# Fitting an antibody to the FAD-binding domain of nitrate reductase

A surface that mixes charged and nonpolar side chains asks two things of a binder: to cover the nonpolar patches, and to supply partners for the polar groups that lose water in the process. The FAD-binding FR-type domain of Pichia angusta nitrate reductase [NADPH] posed this problem for an antibody Fv, with lysines and arginines lying among aromatic and aliphatic residues. All structures and outcomes here were predicted by a model and, though plausible, were not verified by experiment.

Target sequence: RKWHKITLAEKEVISSDSRIFKFDLEHSEQLSGLPTGKHLFLRLKDSSGKYVMRAYTPKSSNSLRGRLEILIKVYFPNREYPNGGIMTNLIENLQVGNQIEVKGPVGEFEYV

Starting Fv: VH: QVQLVQSGAEVKKPGASVKVSCKASGYTFTDYYINWMRQAPGQGLEWMGWIDPDDDVTTYADKFQGRVTFTLDTSISTAYMELSRLRSDDTAVYYCARFHEAKEALDYWGQGTLVTVSS VL: DVVMTQSPLSLPVTLGQPASISCRSSQSLIDGMGKSLLHWYLQKPGQSPQLLIYLASNRASGVPDRFSGSGSGTDFTLKISRVEAEDVGVYYCMQNLETPATFGQGTKLEIK

This is the structural model for those sequences.
């Protein structure tokens, strides 16, 4: 399994803290034909240039046609947790056209 | 059988460098991140960073940035950690461990390598 | 950095009795998918750490069912329903949601 570039195409706001992030796949092998419930890893760099990586489960119905959609709850900074969720805030700050990397799916885990 | 086998104990003087090896077997080496930790005598565990064997991307904990280097030789399924400008407080057992993507945890650890730094 | 605080640090237990270890994080360990990135390790005397519990509550392969993990967010508990002699060692909780990954101070379990 290798890291692939994906490009943010759309961010759909669902609620104050929930978004569907819609990514275009760089190359034709679509993740959309794979069994739903499998995990993908996303990685991006933080402000210091260090990679942050987390597992995400894509939405099943909207992976078709070379697009990857992920429902994410963003953990914003607050008084008790001034940094919030580092990964989810990095993703929230992406602009349309920005690229991140994806790896997967991780298939062996979910059959157990 | 998944195994991580580390190189033997080392004794170093302050200012020297040490390079610890971690040879993996029983799985596809390039599919799993290798993490490095250390444990000073009688103390807890400290994470040093990780390397992706697939593309050599690394992250180092800030405390070690500039002194530690992770490298690989994928032809022999081996990861290396080199720590430079050693101090007496670098005396510790150093561990490699495999990151399992589905568990999101370190599921197999090497046996540890004692590095002693003394003048 | 996320601070992981274990209690107790020393846990003498009578053979066959239950044991409980607490772990608290300085911030929430819940990721964007609702998982708590909190893991438990046992380091037996003279050995390297071994994974006991991953993602707060899942037993690793080969771990007896007398071990259980619970909790979410910031407060986590490892329980041993009946302590056996082979359970002696130091127990660590670990988070890897935020970089750097961090461990608790350890809880030394001993048989009285």
């Amino acid at each position: 399994r290798k890291w692939h570039k994906i490009t943010l195409a759309e961010k759909e706001v669902i609620s104050s803290d929930s978004r569907i992030f819609k990514f275009d796949l760089e190359h034709s092998e679509q993740l959309s034909g794979l069994p739903t419930g499998k995990h993908l890893f996303l990685r991006l760099k933080d402000s210091s240039g260090k990679y942050v990586m987390r597992a995400y489960t894509p939405k099943s119905s909207n992976s078709l046609r070379g697009r990857l959609e992920i429902l994410i709850k963003v953990y914003f900074p607050n008084r008790e947790y001034p940094n919030g969720g580092i990964m989810t805030n990095l993703i929230e700050n992406l602009q349309v056209g920005n690229q991140i990397e994806v790896k997967g799916p991780v298939g062996e885990f979910e059959y157990v | 059988q998944v195994q991580l086998v580390q190189s033997g104990a080392e004794v170093k003087k302050p200012g020297a460098s040490v390079k610890v090896s971690c040879k993996a077997s029983g799985y596809t080496f390039t599919d799993y991140y290798i993490n490095w930790m250390r444990q000073a005598p009688g103390q807890g565990l400290e994470w040093m960073g990780w390397i992706d064997p697939d593309d050599d991307v690394t992250t180092y904990a800030d405390k070690f940035q500039g002194r530690v280097t992770f490298t690989l030789d994928t032809s022999i399924s081996t990861a290396y950690m080199e720590l430079s400008r050693l101090r007496s407080d670098d005396t510790a057992v150093y561990y490699c461990a495999r990151f399992h993507e589905a568990k999101e945890a370190l599921d197999y650890w090497g046996q540890g390598t004692l590095v002693t730094v003394s003048s | 950095d996320v601070v992981m605080t274990q209690s107790p640090l020393s846990l003498p237990v009578t053979l066959g009795q239950p044991a409980s270890i607490s772990c608290r994080s300085s911030q929430s360990l819940i990721d964007g998918m609702g998982k708590s990135l909190l893991h438990w390790y046992l380091q037996k005397p003279g050995q390297s750490p071994q994974l006991l519990i991953y993602l707060a509550s899942n037993r690793a392969s080969g771990v007896p069912d007398r071990f259980s993990g619970s909790g979410s967010g910031t407060d986590f508990t490892l329980k041993i329903s009946r302590v056996e002699a082979e359970d002696v060692g130091v127990y660590y909780c670990m988070q890897n949601l935020e970089t750097p990954a961090t461990f608790g101070q350890g809880t030394k379990l001993e048989i009285k």

Antibody residues are marked HC (heavy chain) or LC (light chain), and unmarked residues belong to the target. Numbering is sequential along each chain.

In the starting design, HC Asp52 and HC Asp55 formed salt bridges with Arg43, as did HC Glu101 with Arg1 and Lys103. HC Tyr33 and HC Phe99 covered Met53, while the light chain lay along Arg54, Tyr56, Tyr75 and Ile86.

## HC Ala102 to Asp, LC Leu97 to Phe and LC Glu98 to Pro

The first variant combined HC Ala102 to Asp, LC Leu97 to Phe and LC Glu98 to Pro, and was probably inferior to the start by the score. In CDR-L3, LC Leu97 had rested on Arg54 and LC Glu98 on Ile86, while HC Ala102 in CDR-H3 had no lasting contact. The variant could not be placed reliably on the target, so contacts offered no explanation.

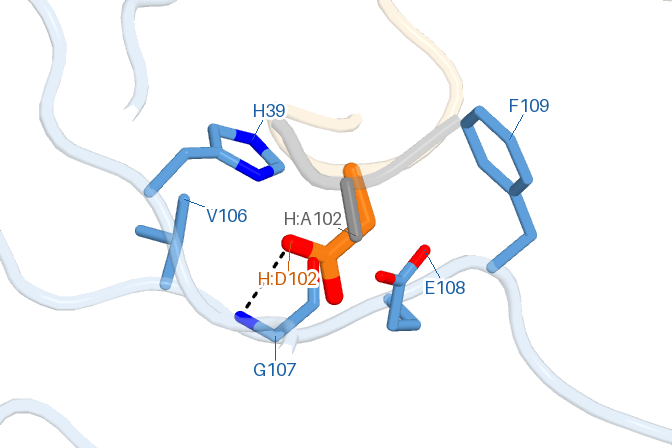
HC Ala102 to Asp, with the old side chain in gray, the new one in orange, and target His39 and Val106 through Phe109 in blue. Dashes in these pictures mark polar contacts in a single prediction; the text goes by what most predictions agree on, which may be fewer bonds.

## HC Asp52 to Met

Changing HC Asp52 to Met left the score about level. This CDR-H2 aspartate had hydrogen-bonded to Trp3 and paired with Arg43, whereas methionine only grazed Arg43. New hydrogen bonds, from HC Tyr32 to Glu110 and HC Tyr33 to Lys103, may have offset the loss. The starting design was kept.

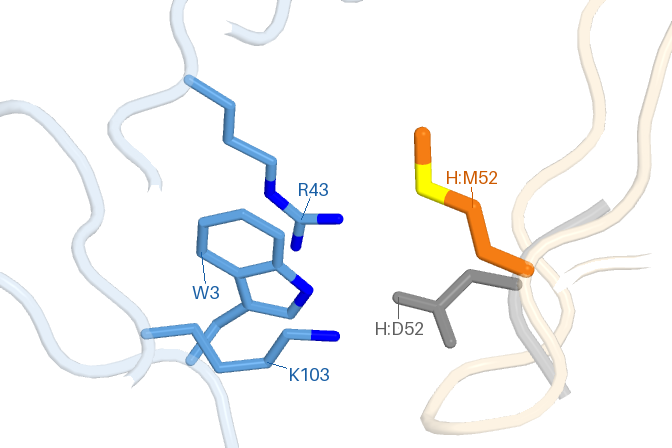
HC Asp52 to Met, beside target Trp3, Arg43 and Lys103.

## LC Met33 to Val, LC Asn96 to Asp and LC Glu98 to Leu

A variant carrying LC Met33 to Val, LC Asn96 to Asp and LC Glu98 to Leu was inferior to the start by the score. LC Met33 in CDR-L1 had lain against Tyr56 and Thr57, LC Asn96 had brushed Arg54, and LC Glu98 had met Ile86. No dependable arrangement of the complex emerged, and the blame could not be assigned to one mutation.

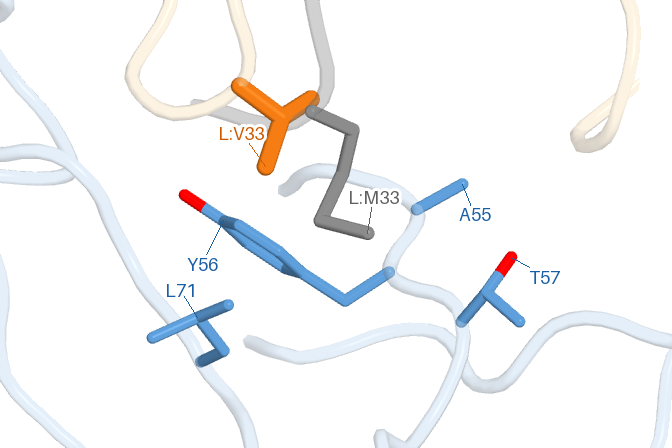
LC Met33 to Val, with target Ala55, Tyr56, Thr57 and Leu71.

## HC Val57 to Glu, LC Met33 to Asp and LC Leu97 to Phe

Together, HC Val57 to Glu, LC Met33 to Asp and LC Leu97 to Phe were far superior by the score, giving the best design so far. HC Glu57 in CDR-H2 kept the contact with Tyr51, and LC Asp33 stayed against Tyr56. LC Phe97 preserved the backbone hydrogen bond to Arg54 but moved its packing from Arg54 to Ile86.

Elsewhere, HC Lys103 gained a salt bridge with Glu110, HC Glu104 bonded to the Ala55 backbone and HC Trp50 reached Met53, although LC Gly32 lost its backbone bond to Lys73. The added carboxylates may have suited this basic surface, and the phenyl ring the nonpolar Ile86, but their contributions were not separated.

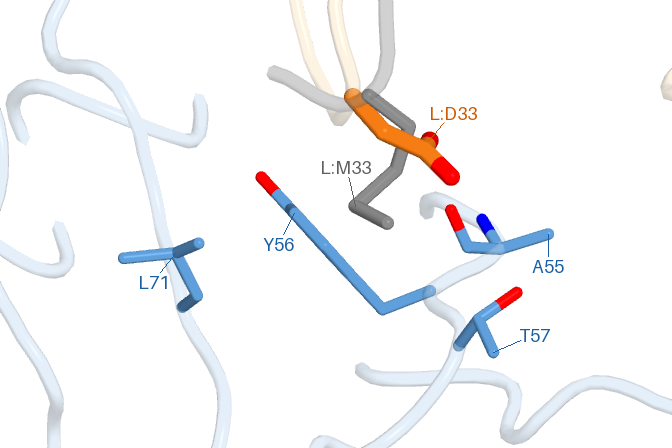
LC Met33 to Asp, with target Ala55, Tyr56, Thr57 and Leu71.

## LC Glu98 to Met

By the score, LC Glu98 to Met was comparable to the best design so far, and it was not retained. Both side chains merely skimmed Asn83 and Ile86, which suggested that charge mattered little at this now peripheral position.

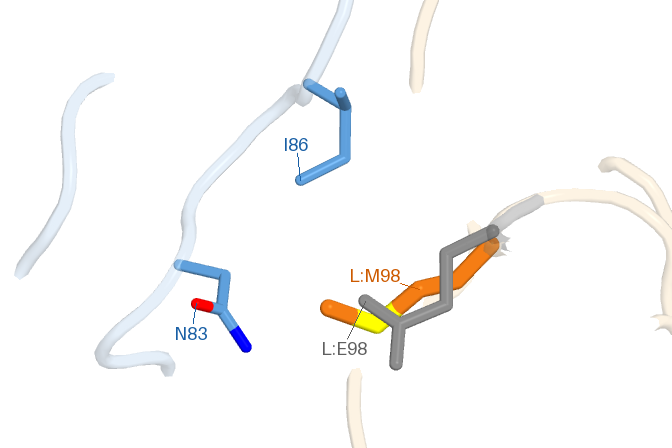
LC Glu98 to Met, near target Asn83 and Ile86.

## HC Ala102 to Arg

The mutation HC Ala102 to Arg proved inferior by the score and was dropped. Alanine had by now settled against His39, Gly107 and Glu108, of which arginine kept only His39. Salt bridges from HC Asp52 to Arg43 and HC Lys103 to Glu110 also disappeared. The long, charged side chain probably fitted poorly where a methyl group had allowed close approach.

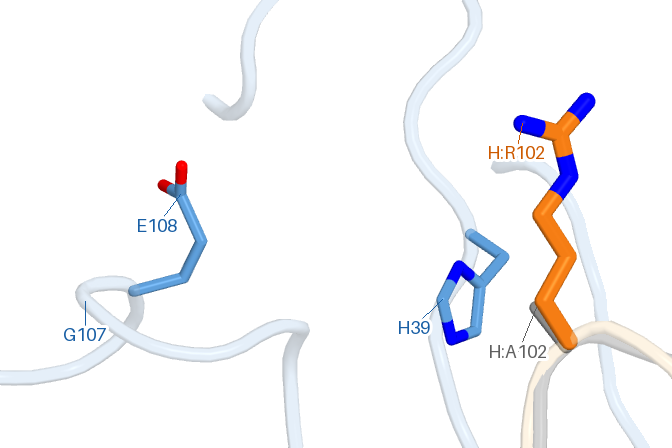
HC Ala102 to Arg, beside target His39, Gly107 and Glu108.

## HC Tyr33 to Phe

With HC Tyr33 to Phe, the design was slightly superior by the score and became the best so far. This CDR-H1 ring still touched Trp3 and Met53, but removing the hydroxyl ended its hydrogen bond to Arg43. That bond may not have repaid the cost of taking the hydroxyl out of water.

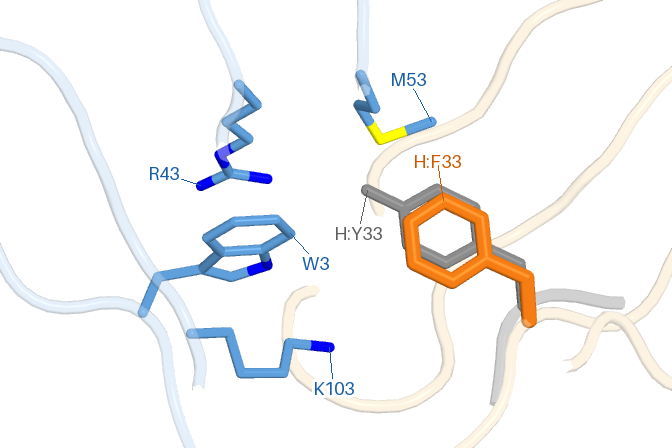
HC Tyr33 to Phe, among target Trp3, Arg43, Met53 and Lys103.

## LC Gly34 to Leu

The score was essentially unmoved by LC Gly34 to Leu, so glycine stayed. Leucine lay against Tyr75, which glycine had scarcely reached, but HC Glu101 and HC Ala102 lost their hold on Val106. The added nonpolar contact apparently brought no net benefit.

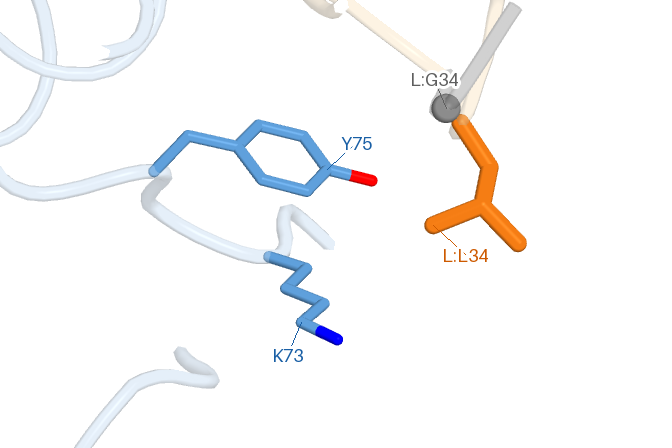
LC Gly34 to Leu, near target Lys73 and Tyr75.

## LC Asp33 to Trp, LC Gly34 to Ile and LC Thr99 to Trp

Combining LC Asp33 to Trp, LC Gly34 to Ile and LC Thr99 to Trp produced a near tie by the score, and none was kept. LC Asp33 had touched Tyr56 and bonded to the Thr57 backbone. LC Trp33 spread across Leu42, Ala55, Tyr56, Ile70 and Ile72 and bonded to the Leu71 backbone, while LC Ile34 and LC Trp99 made only glancing contacts. Losses elsewhere, including the salt bridge from HC Asp62 to Lys50, may have cancelled the broader packing.

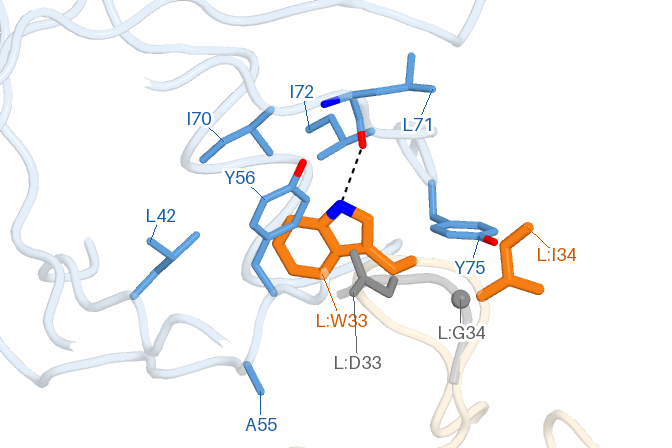
LC Asp33 to Trp and LC Gly34 to Ile, with target Leu42, Ala55, Tyr56, Ile70 through Ile72, and Tyr75.

## LC Gly34 to Asp

The variant with LC Gly34 to Asp was superior by the score and took over as the best design so far. Aspartate turned a marginal contact with Tyr75 into a hydrogen bond. Since leucine had covered the same residue without benefit, a polar partner seemed to suit this tyrosine better than added bulk.

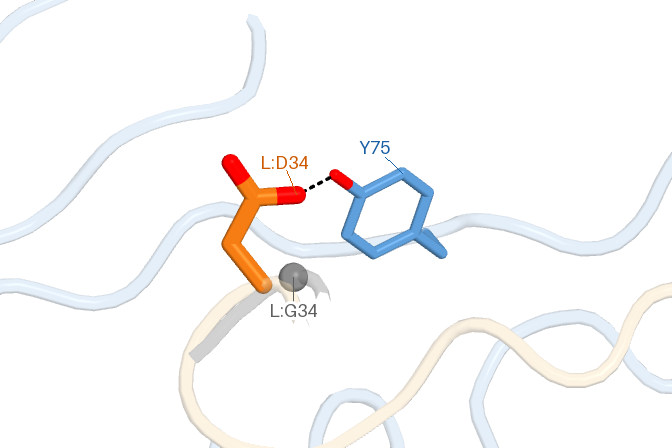
LC Gly34 to Asp, beside target Tyr75.

## HC Trp50 to Val

Mutating HC Trp50 to Val made little difference to the score, and tryptophan was retained. Its indole in CDR-H2 had leaned on Met53, whereas valine found no consistent partner. New backbone hydrogen bonds from HC Gly26 and HC Tyr27 to Tyr111 may have compensated.

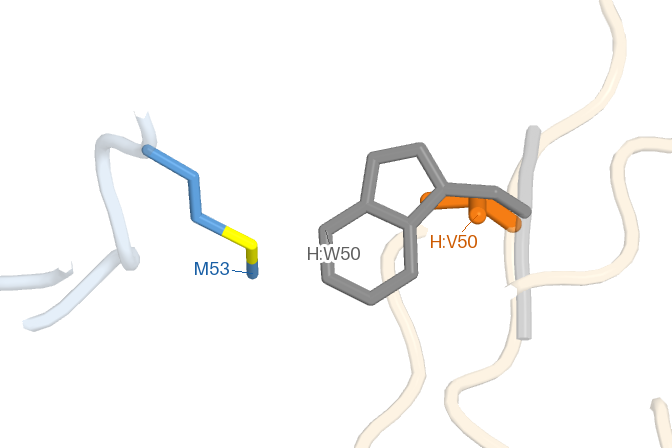
HC Trp50 to Val, near target Met53.

## HC Asp54 to Gln

HC Asp54 to Gln scored on a par with the best design so far and was not carried forward. At this CDR-H2 position, a salt bridge with Lys2 gave way to a hydrogen bond to the Arg1 backbone, while HC Asp31 gained a salt bridge with Arg1. The exchange appeared roughly even.

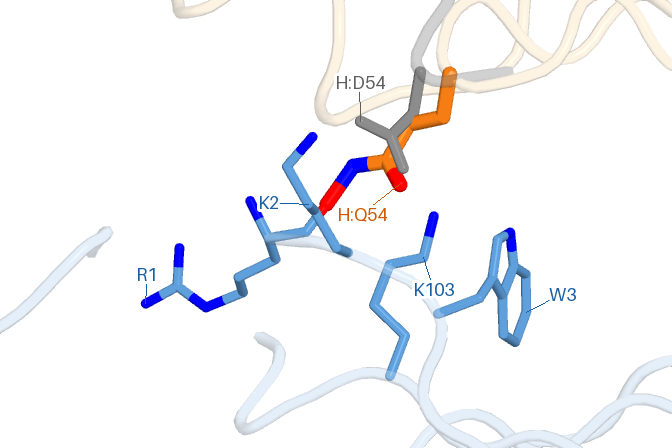
HC Asp54 to Gln, with target Arg1, Lys2, Trp3 and Lys103.

## HC Ala102 to Gln, LC Gln27 to Ser and LC Phe97 to Leu

Taken together, HC Ala102 to Gln, LC Gln27 to Ser and LC Phe97 to Leu were far inferior by the score and were discarded. HC Gln102 reached Lys38 and bonded to the His39 backbone but gave up Val106. LC Ser27 lost a faint contact with Tyr81, and LC Leu97 lay on Arg54 without the backbone hydrogen bond or the Ile86 contact. The antibody shifted on the target, parting HC Phe33 from Phe41 and HC Glu57 from Tyr51. Altering both CDR3 loops may have unseated it, though no single cause was isolated.

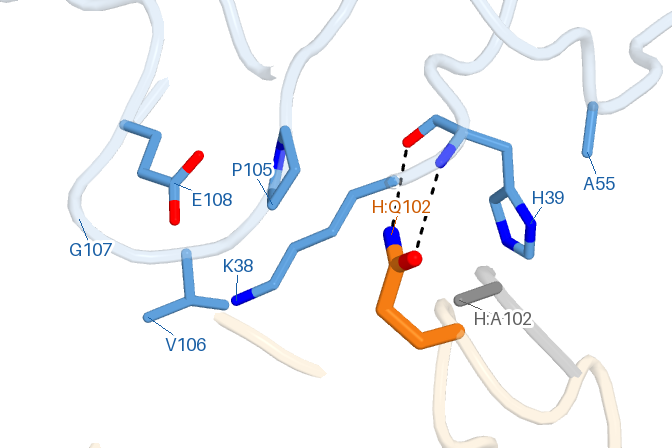
HC Ala102 to Gln, among target Lys38, His39, Ala55 and Pro105 through Glu108.

## HC Phe33 to Tyr

By the score, HC Phe33 to Tyr was inferior, and phenylalanine remained. Phenylalanine had covered Phe41 and Met53; tyrosine kept Met53 and bonded to Arg43 but left Phe41. CDR-H3 also lost contacts with His39 and Val106. This agreed with the earlier comparison, again suggesting that the hydroxyl cost more than it returned.

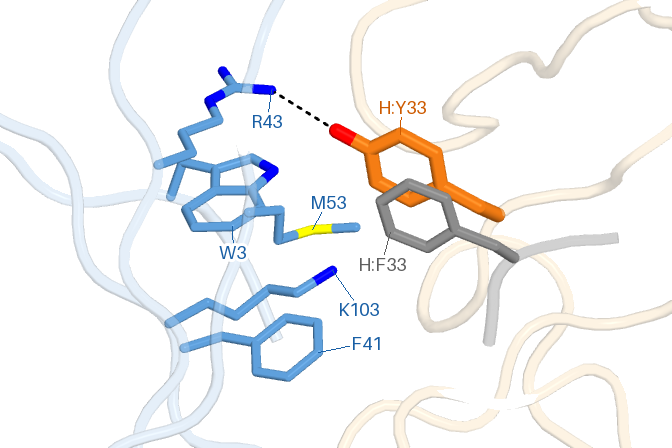
HC Phe33 to Tyr, among target Trp3, Phe41, Arg43, Met53 and Lys103.

## The resulting design and the target's preferences

The best design overall carried HC Tyr33 to Phe, HC Val57 to Glu, LC Met33 to Asp, LC Gly34 to Asp and LC Leu97 to Phe. It was far superior to the start by the score, and its interface was predicted with moderate confidence.

Final Fv: VH: QVQLVQSGAEVKKPGASVKVSCKASGYTFTDYFINWMRQAPGQGLEWMGWIDPDDDETTYADKFQGRVTFTLDTSISTAYMELSRLRSDDTAVYYCARFHEAKEALDYWGQGTLVTVSS VL: DVVMTQSPLSLPVTLGQPASISCRSSQSLIDGDDKSLLHWYLQKPGQSPQLLIYLASNRASGVPDRFSGSGSGTDFTLKISRVEAEDVGVYYCMQNFETPATFGQGTKLEIK

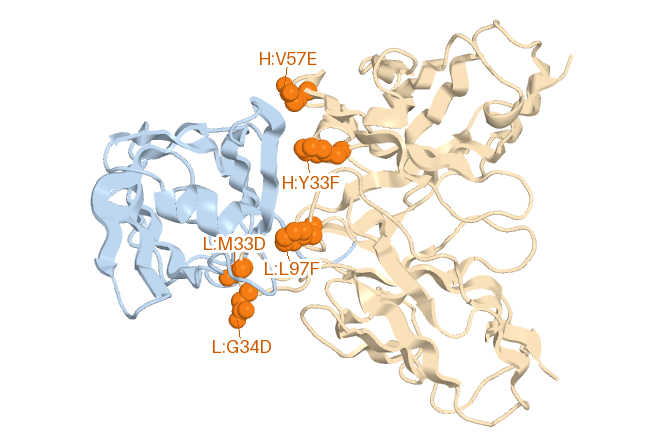
The final complex, with the target in pale blue, the antibody in pale orange and side chains differing from the start as orange spheres.

The predictions favored nonpolar rings over Phe41 and Met53, supplied by HC Phe33, HC Phe99 and the replaceable HC Trp50. Around them, carboxylates met the target's bases: HC Asp55 with Arg43, HC Asp62 with Lys50, HC Glu101 with Arg1 and Lys103, and LC Asp31 with Arg54.

Single mutations supported a ring without a hydroxyl at HC 33, a small side chain at HC 102, and aspartate at LC 34 to engage Tyr75. HC Glu57, LC Asp33 and LC Phe97 were favored only as a group. The predictions argued against tyrosine at HC 33 and long side chains at HC 102, and showed no net reward for extra nonpolar bulk in CDR-L1.